How can a small protein grip a helical surface that is crowded with charge yet broken by oily patches? Burying a charge without a partner is costly, while nonpolar side chains need a close fit. The target posing this problem is a bacterial rubrerythrin diiron-binding domain-containing protein. The structures and binding effects described here, however believable, are computed rather than measured.

Target: MILTEKETTAIKDLQTQEQSCIEKYNRYGKEAKDTVLKELFQNLEKEEKEHYQSLGKVLSGNVPTCNCNDRDGKNYSPQATYSALTDNEDKKNDCFLATDCIGTEKMVSSEYNSNVFKFSEPSLRKLLADIQIEEQNHAEMLYKYKTVNGMA

Starting binder, 92 residues: GAEERIERLGRRHERLYEKAARLQGDVAASLAALARELRDYYDELRETYDALRPSLSKPSTRRHLELLVTSAEITFKPYIAILERRVREARQ

Predicted complex (target, then binder):
């Protein structure tokens, strides 16, 4: 597959955003106080590394298949560490981290959505759409984490 | 501390704006939205810092500010990298 310059720039921009996601989940995995949240961030870091690698393959002329499971968010069922009555610095710290990451997932999901229209190759559009669905699943998992922990 | 880190973000993206402003045509146009988003983000961070400044004697406020600045540094990073790459490629 041969990309136009416009398509190549779009993929490079998306890959740069994925690198930021990897860094954020890695750093926030260290900053989280709740082990449940640490494990979620570690898993999401791994998922963003896979997105980064898939975009790298596109730059090399190959469009990989995304192993997207549309129900990963629905199936996520975290154990609560905090209650709605918990009012401590650990809960405030973890609420900030989860909330900030939901914002990041929405922003990255929007970038994928706006870029899909730049590509004519159907397999590439499908790859980007599948990755965008995974970002929705990530946001859902983070929202569920906040919900079960009483982090309105 | 946090003020120095915020000012460093401001100086870095201002230098990138200067470099981008010396470019013309499609490169300058393609950078406009990214530059605006960075400027808007920096302005919001500055306003938030100013609002928190009177309460910095409280440890909880200092922790909150540390998280905000850390988030900003990570968020700016991809946009700065995109701008640097596009400026570099336009010179080639």
């Amino acid at each position: 597959m041969i990309l136009t310059e416009k398509e190549t720039t779009a993929i490079k921009d998306l890959q740069t955003q994925e690198q930021s996601c990897i860094e954020k989940y890695n750093r926030y995995g260290k900053e989280a106080k709740d082990t449940v949240l640490k494990e979620l961030f570690q898993n999401l870091e791994k998922e963003e590394k896979e997105h980064y690698q898939s975009l790298g393959k596109v730059l090399s002329g190959n469009v990989p298949t995304c192993n997207c499971n549309d129900r990963d968010g629905k199936n996520y069922s975290p154990q609560a560490t905090y209650s709605a009555l918990t009012d401590n610095e650990d809960k405030k710290n973890d609420c900030f981290l989860a909330t900030d990451c939901i914002g990041t997932e929405k922003m990255v999901s929007s970038e994928y959505n706006s870029n899909v229209f730049k590509f004519s190759e159907p397999s590439l559009r499908k790859l980007l759409a599948d990755i965008q669905i995974e970002e929705q699943n990530h946001a859902e998992m983070l929202y569920k984490y906040k919900t079960v922990n009483g982090m309105a | 501390g946090a003020e120095e880190r915020i000012e460093r973000l401001g100086r870095r993206h201002e230098r990138l704006y200067e470099k981008a402003a010396r470019l013309q045509g499609d490169v300058a146009a393609s950078l406009a939205a990214l530059a605006r988003e960075l400027r808007d983000y920096y302005d919001e961070l500055r306003e938030t810092y100013d609002a928190l400044r009177p309460s910095l004697s409280k440890p909880s406020t200092r922790r909150h500010l540390e998280l905000l600045v850390t988030s900003a540094e990570i968020t700016f990073k991809p946009y700065i990298a995109i701008l640097e790459r596009r400026v570099r490629e336009a010179r080639q």

Initially, the binder's third helix supplies most contacts. Each trial makes substitutions in the template, the best design so far.

Would I82V be considered an affinity-maturing change?

Prediction: No, it erodes affinity sharply. Binder I82, in helix 3, rests against target D13 and T16. Valine keeps only D13, and contacts with target F96 and R27 weaken elsewhere. The shorter side chain probably underfills this spot.

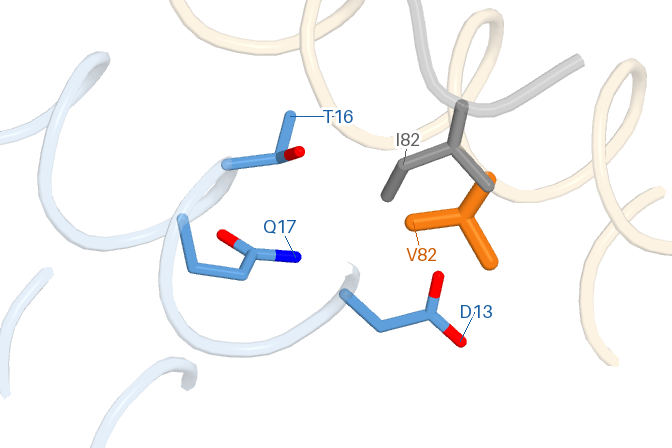
I82V beside target D13, T16 and Q17, with the old side chain gray, the new one orange and target residues blue. Dashes in these pictures mark polar contacts in a single prediction; the text goes by what most predictions agree on, which may be fewer bonds.

Is the R85M variant expected to keep, gain or lose binding?

Prediction: Likely to lose a great deal. Binder R85, in helix 3, lies against target K12 and forms a salt bridge with target D13. Neutral methionine cannot pair charges, which may explain why this variant cannot be placed reliably on the target.

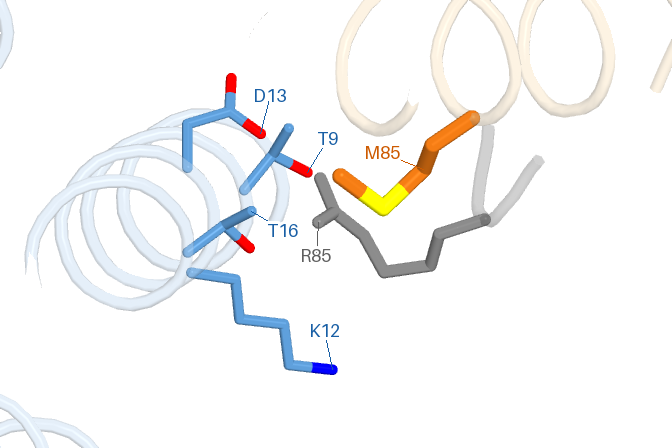
R85M with target T9, K12, D13 and T16.

How would you describe the impact of T70M on binding?

Prediction: Positive, most likely. Binder T70, in helix 3, only grazes target R27 and Y28. Methionine settles against both and reaches target E31. Its flexible, nonpolar chain plausibly suits the aromatic ring and the carbon stems of these charged residues. T70M enters the template.

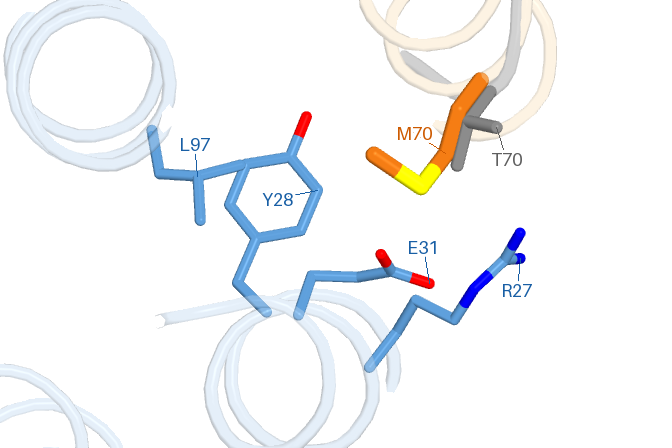
T70M with target R27, Y28, E31 and L97.

Is V27D/L31I worth making?

Prediction: Probably, yes; a gain in binding is expected. Neither binder position had a steady target contact. Now D27, in a loop, forms a salt bridge with target K6, while I31, in helix 2, still has none. The pose shifts, bringing binder Y41 to target D100 and M107. Both substitutions carry forward, and neither can be credited alone.

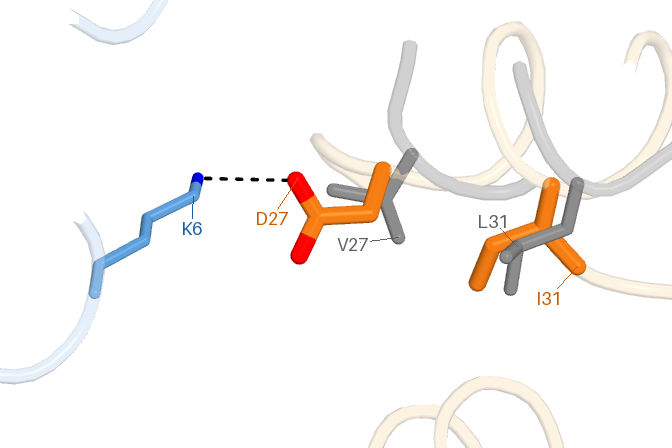
V27D/L31I with target K6, the old binder overlaid on the new pose.

What happens to affinity when Y41R/R86K is introduced?

Prediction: Affinity falls steeply. Binder Y41, in helix 2, hydrogen-bonds to target K24 and D100 and leans on M107; arginine merely brushes M107. In helix 3, binder R86 bridges target D13 and E111, whereas lysine keeps only D13 and sits near the like-charged target K118. Either substitution could contribute.

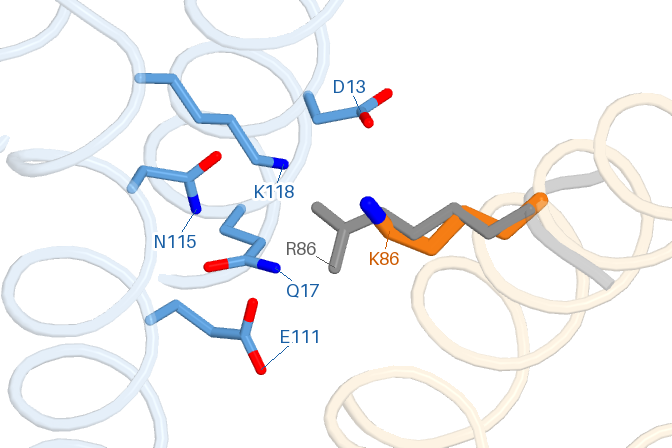
R86K with target D13, Q17, E111, N115 and K118.

Is the L68K variant the better binder here?

Prediction: No, it is worse. Binder L68, in helix 3, meets target F96. Lysine still touches the ring, but binder Y41 loses its hold on target D100 and M107. A charge is probably less welcome than leucine at this oily patch.

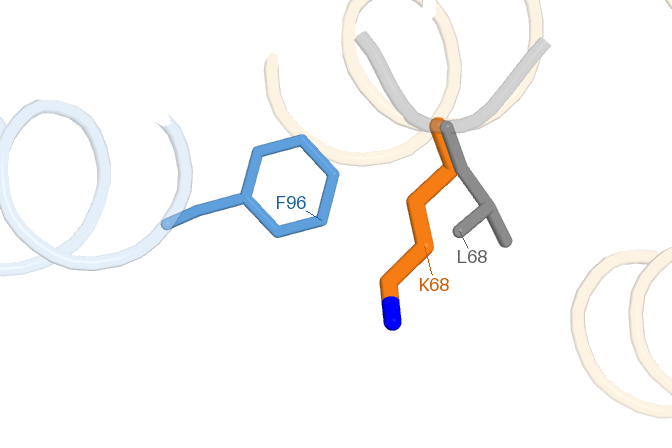
L68K with target F96.

Would R85M count as affinity-maturing in the present template?

Prediction: No, it erodes affinity severely again. The salt bridge from binder R85 to target D13 gives way to a glancing methionine contact. Failure in both backgrounds suggests that the charge pair matters.

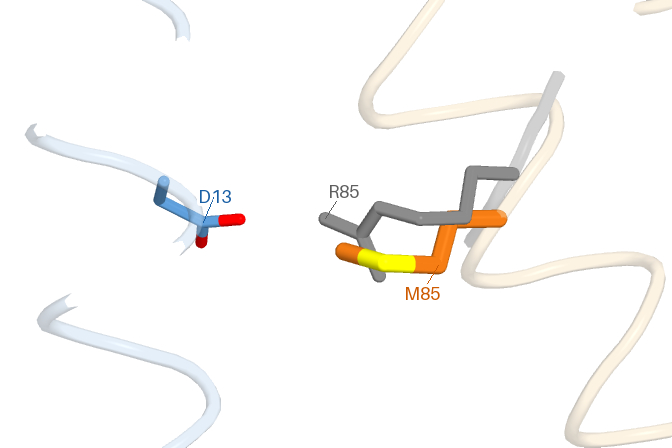
R85M with target D13, the old binder overlaid on the new pose.

Should T48F/Y79W be expected to keep, gain or lose binding?

Prediction: Likely to keep it. In helix 2, binder T48 has no steady contact, while phenylalanine reaches target F96 and T99. In helix 3, tryptophan retains the contacts of binder Y79 with target Q17 and M107, adding V108 and E111. The contacts do not explain why broader coverage brings no gain, and the template stays.

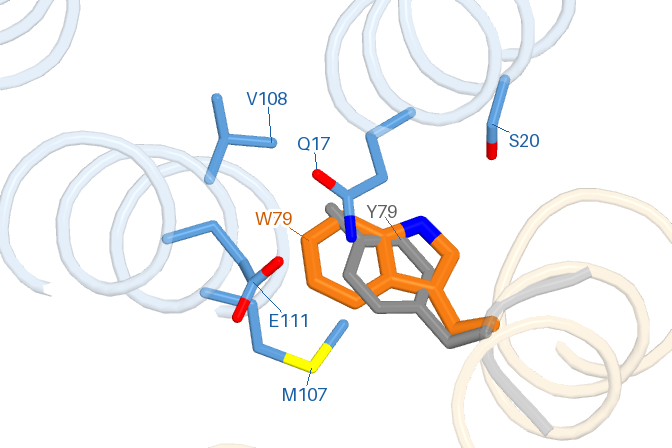
Y79W with target Q17, S20, M107, V108 and E111.

What is the impact of R63F/S71F on binding?

Prediction: Strongly negative, most likely. Both positions lie in helix 3. Binder R63 pairs with target E31 and hydrogen-bonds to N93; F63 makes no steady contact. Binder S71 trades its hydrogen bond to target D100 for phenylalanine packing against R27, Y28, E31 and L97, while binder M70 loses target Y28 and E31. Lost polar bonds and crowding are both plausible causes.

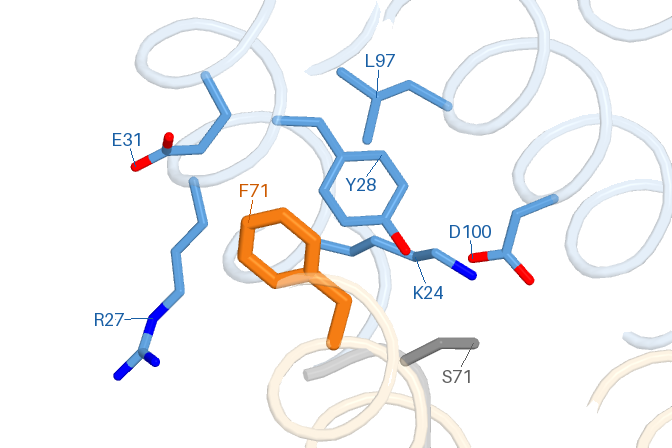
S71F with target K24, R27, Y28, E31, L97 and D100.

What about D27N/I82F: is it worth it?

Prediction: Probably not; binding is expected to plunge. Neutralizing binder D27 removes its salt bridge with target K6. Binder I82 sits against target T16 and Q17, but phenylalanine touches D13 instead. Together with I82V, this hints that position 82 needs a particular size, although D27N may be responsible here.

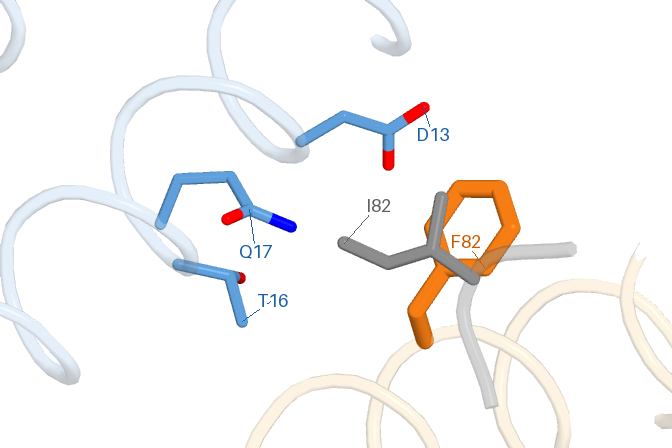
I82F with target D13, T16 and Q17.

What happens to affinity with Y41R alone?

Prediction: Affinity falls. Replacing binder Y41 again forfeits hydrogen bonds to target K24 and D100 and most contact with M107. Arginine apparently cannot stand in for the ring and hydroxyl. The drop is smaller than with Y41R/R86K, suggesting that R86K added its own cost.

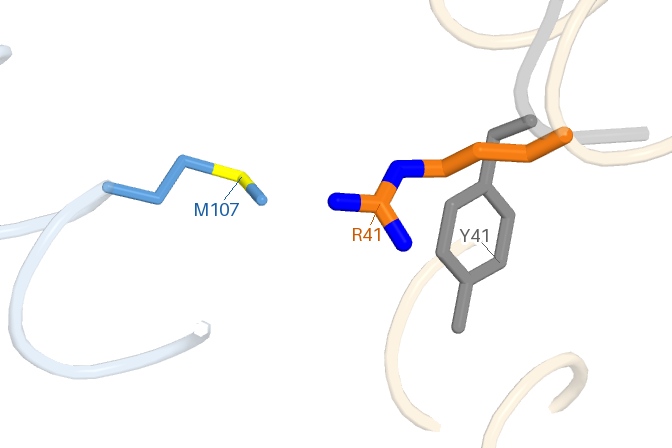
Y41R with target M107, the old binder overlaid on the new pose.

Does G10A make the better binder?

Prediction: Yes, it is better. Binder position 10, in helix 1, has no steady target contact before or after. Alanine favors helices more than glycine does, so it may act by steadying the fold. The pose shifts: binder Y17 now hydrogen-bonds to target K24 and D100, while binder Y41 lets go of D100 and M107. G10A joins the template.

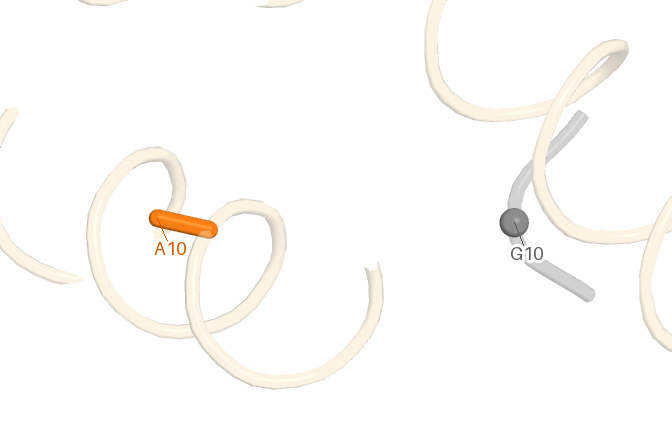
G10A, with the old binder overlaid on the new pose and no target residue close enough to draw.

Would S60Q be considered affinity-maturing?

Prediction: No, affinity stays about flat. Binder S60, in helix 3, skims target E89. Glutamine lies against E89 and K92 and hydrogen-bonds to the latter. That bond may simply replace one to water. The template is unchanged.

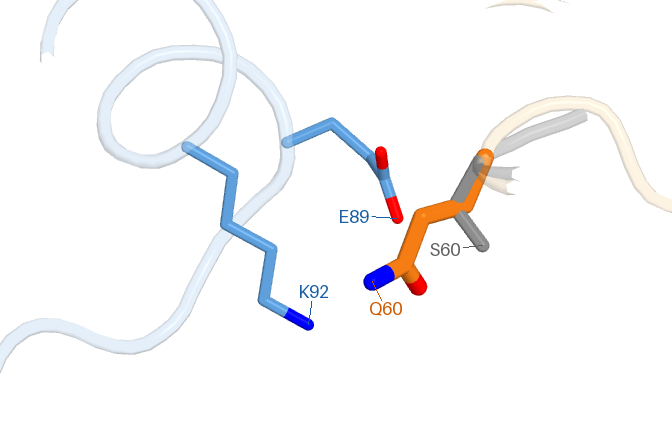
S60Q with target E89 and K92.

Is Y17Q/S71A expected to keep, gain or lose binding?

Prediction: Likely to keep it. Binder Y17, in helix 1, hydrogen-bonds to target K24, D100 and T104. Glutamine retains bonding to D100 and packing against target G103 and M107. Alanine drops the bonds from binder S71 to target K24 and D100 but still touches F96. The surviving contacts seem sufficient, though neither substitution is adopted.

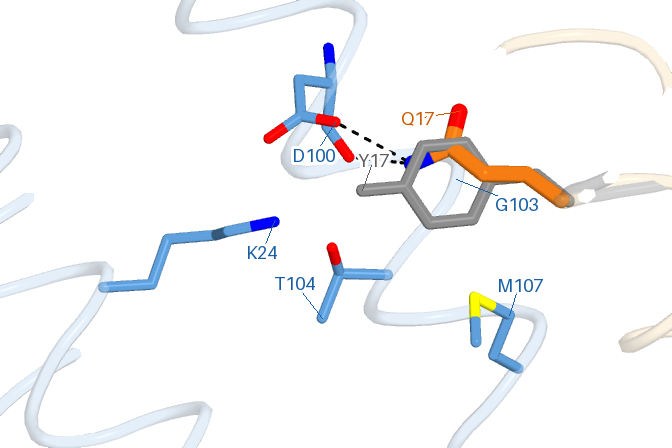
Y17Q with target K24, D100, G103, T104 and M107.

How would you describe the effect of A21E on binding?

Prediction: Negative, most likely. Binder A21, in helix 1, nestles against target K106, and its backbone hydrogen-bonds to target S110. Glutamate keeps neither contact and forms no steady salt bridge with that lysine. The approach may be too tight for a larger, charged group.

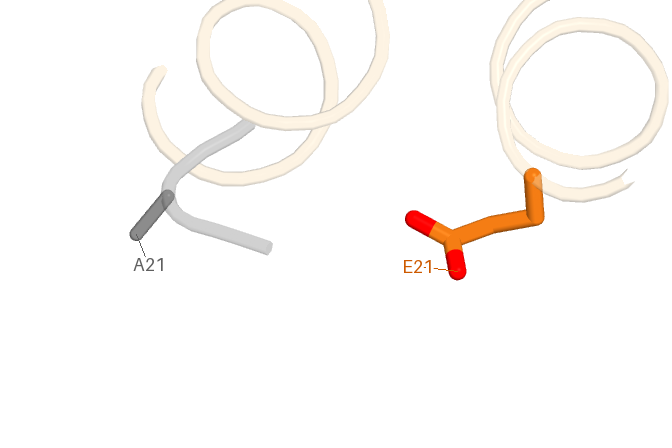
A21E, with the old binder overlaid on the new pose and no target residue close enough to draw.

The best design overall carries G10A/V27D/L31I/T70M. It has a confidently modelled interface and is predicted to bind far better than the starting binder.

Final binder: GAEERIERLARRHERLYEKAARLQGDDAASIAALARELRDYYDELRETYDALRPSLSKPSTRRHLELLVMSAEITFKPYIAILERRVREARQ

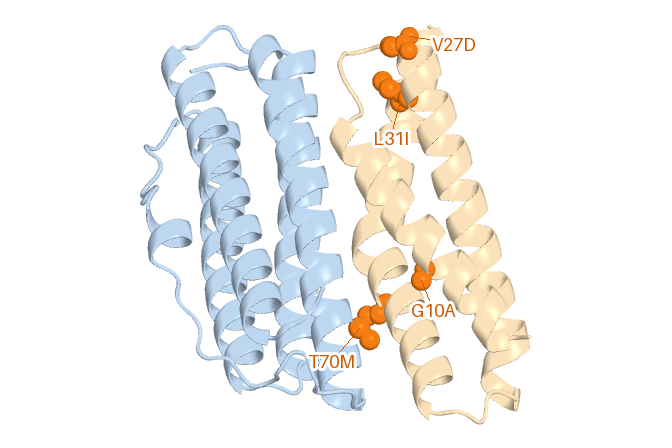
The final complex, with the target pale blue, the binder pale orange and side chains that differ from the start as orange spheres.

What does this target want? The predictions favor a binder whose third helix combines charge pairs with fitted nonpolar side chains. Binder R85 and R86 meet target D13, R86 also reaches E111, and binder R63 pairs with target E31. Between them, the models favor isoleucine at binder position 82 against target T16 and Q17, methionine at 70 across target R27, Y28 and E31, and leucine at 68 against target F96.

In helix 1, they favor alanine at 10 and 21, and a hydrogen-bonding side chain at 17 facing target D100. Binder D27 and Y41 are worth retaining, though neither has a steady contact in the final pose. The predictions argue against methionine at 85, valine at 82, the tested charges at 21, 41 and 68, and paired phenylalanines at 63 and 71. Extra contacts alone do not guarantee a predicted gain.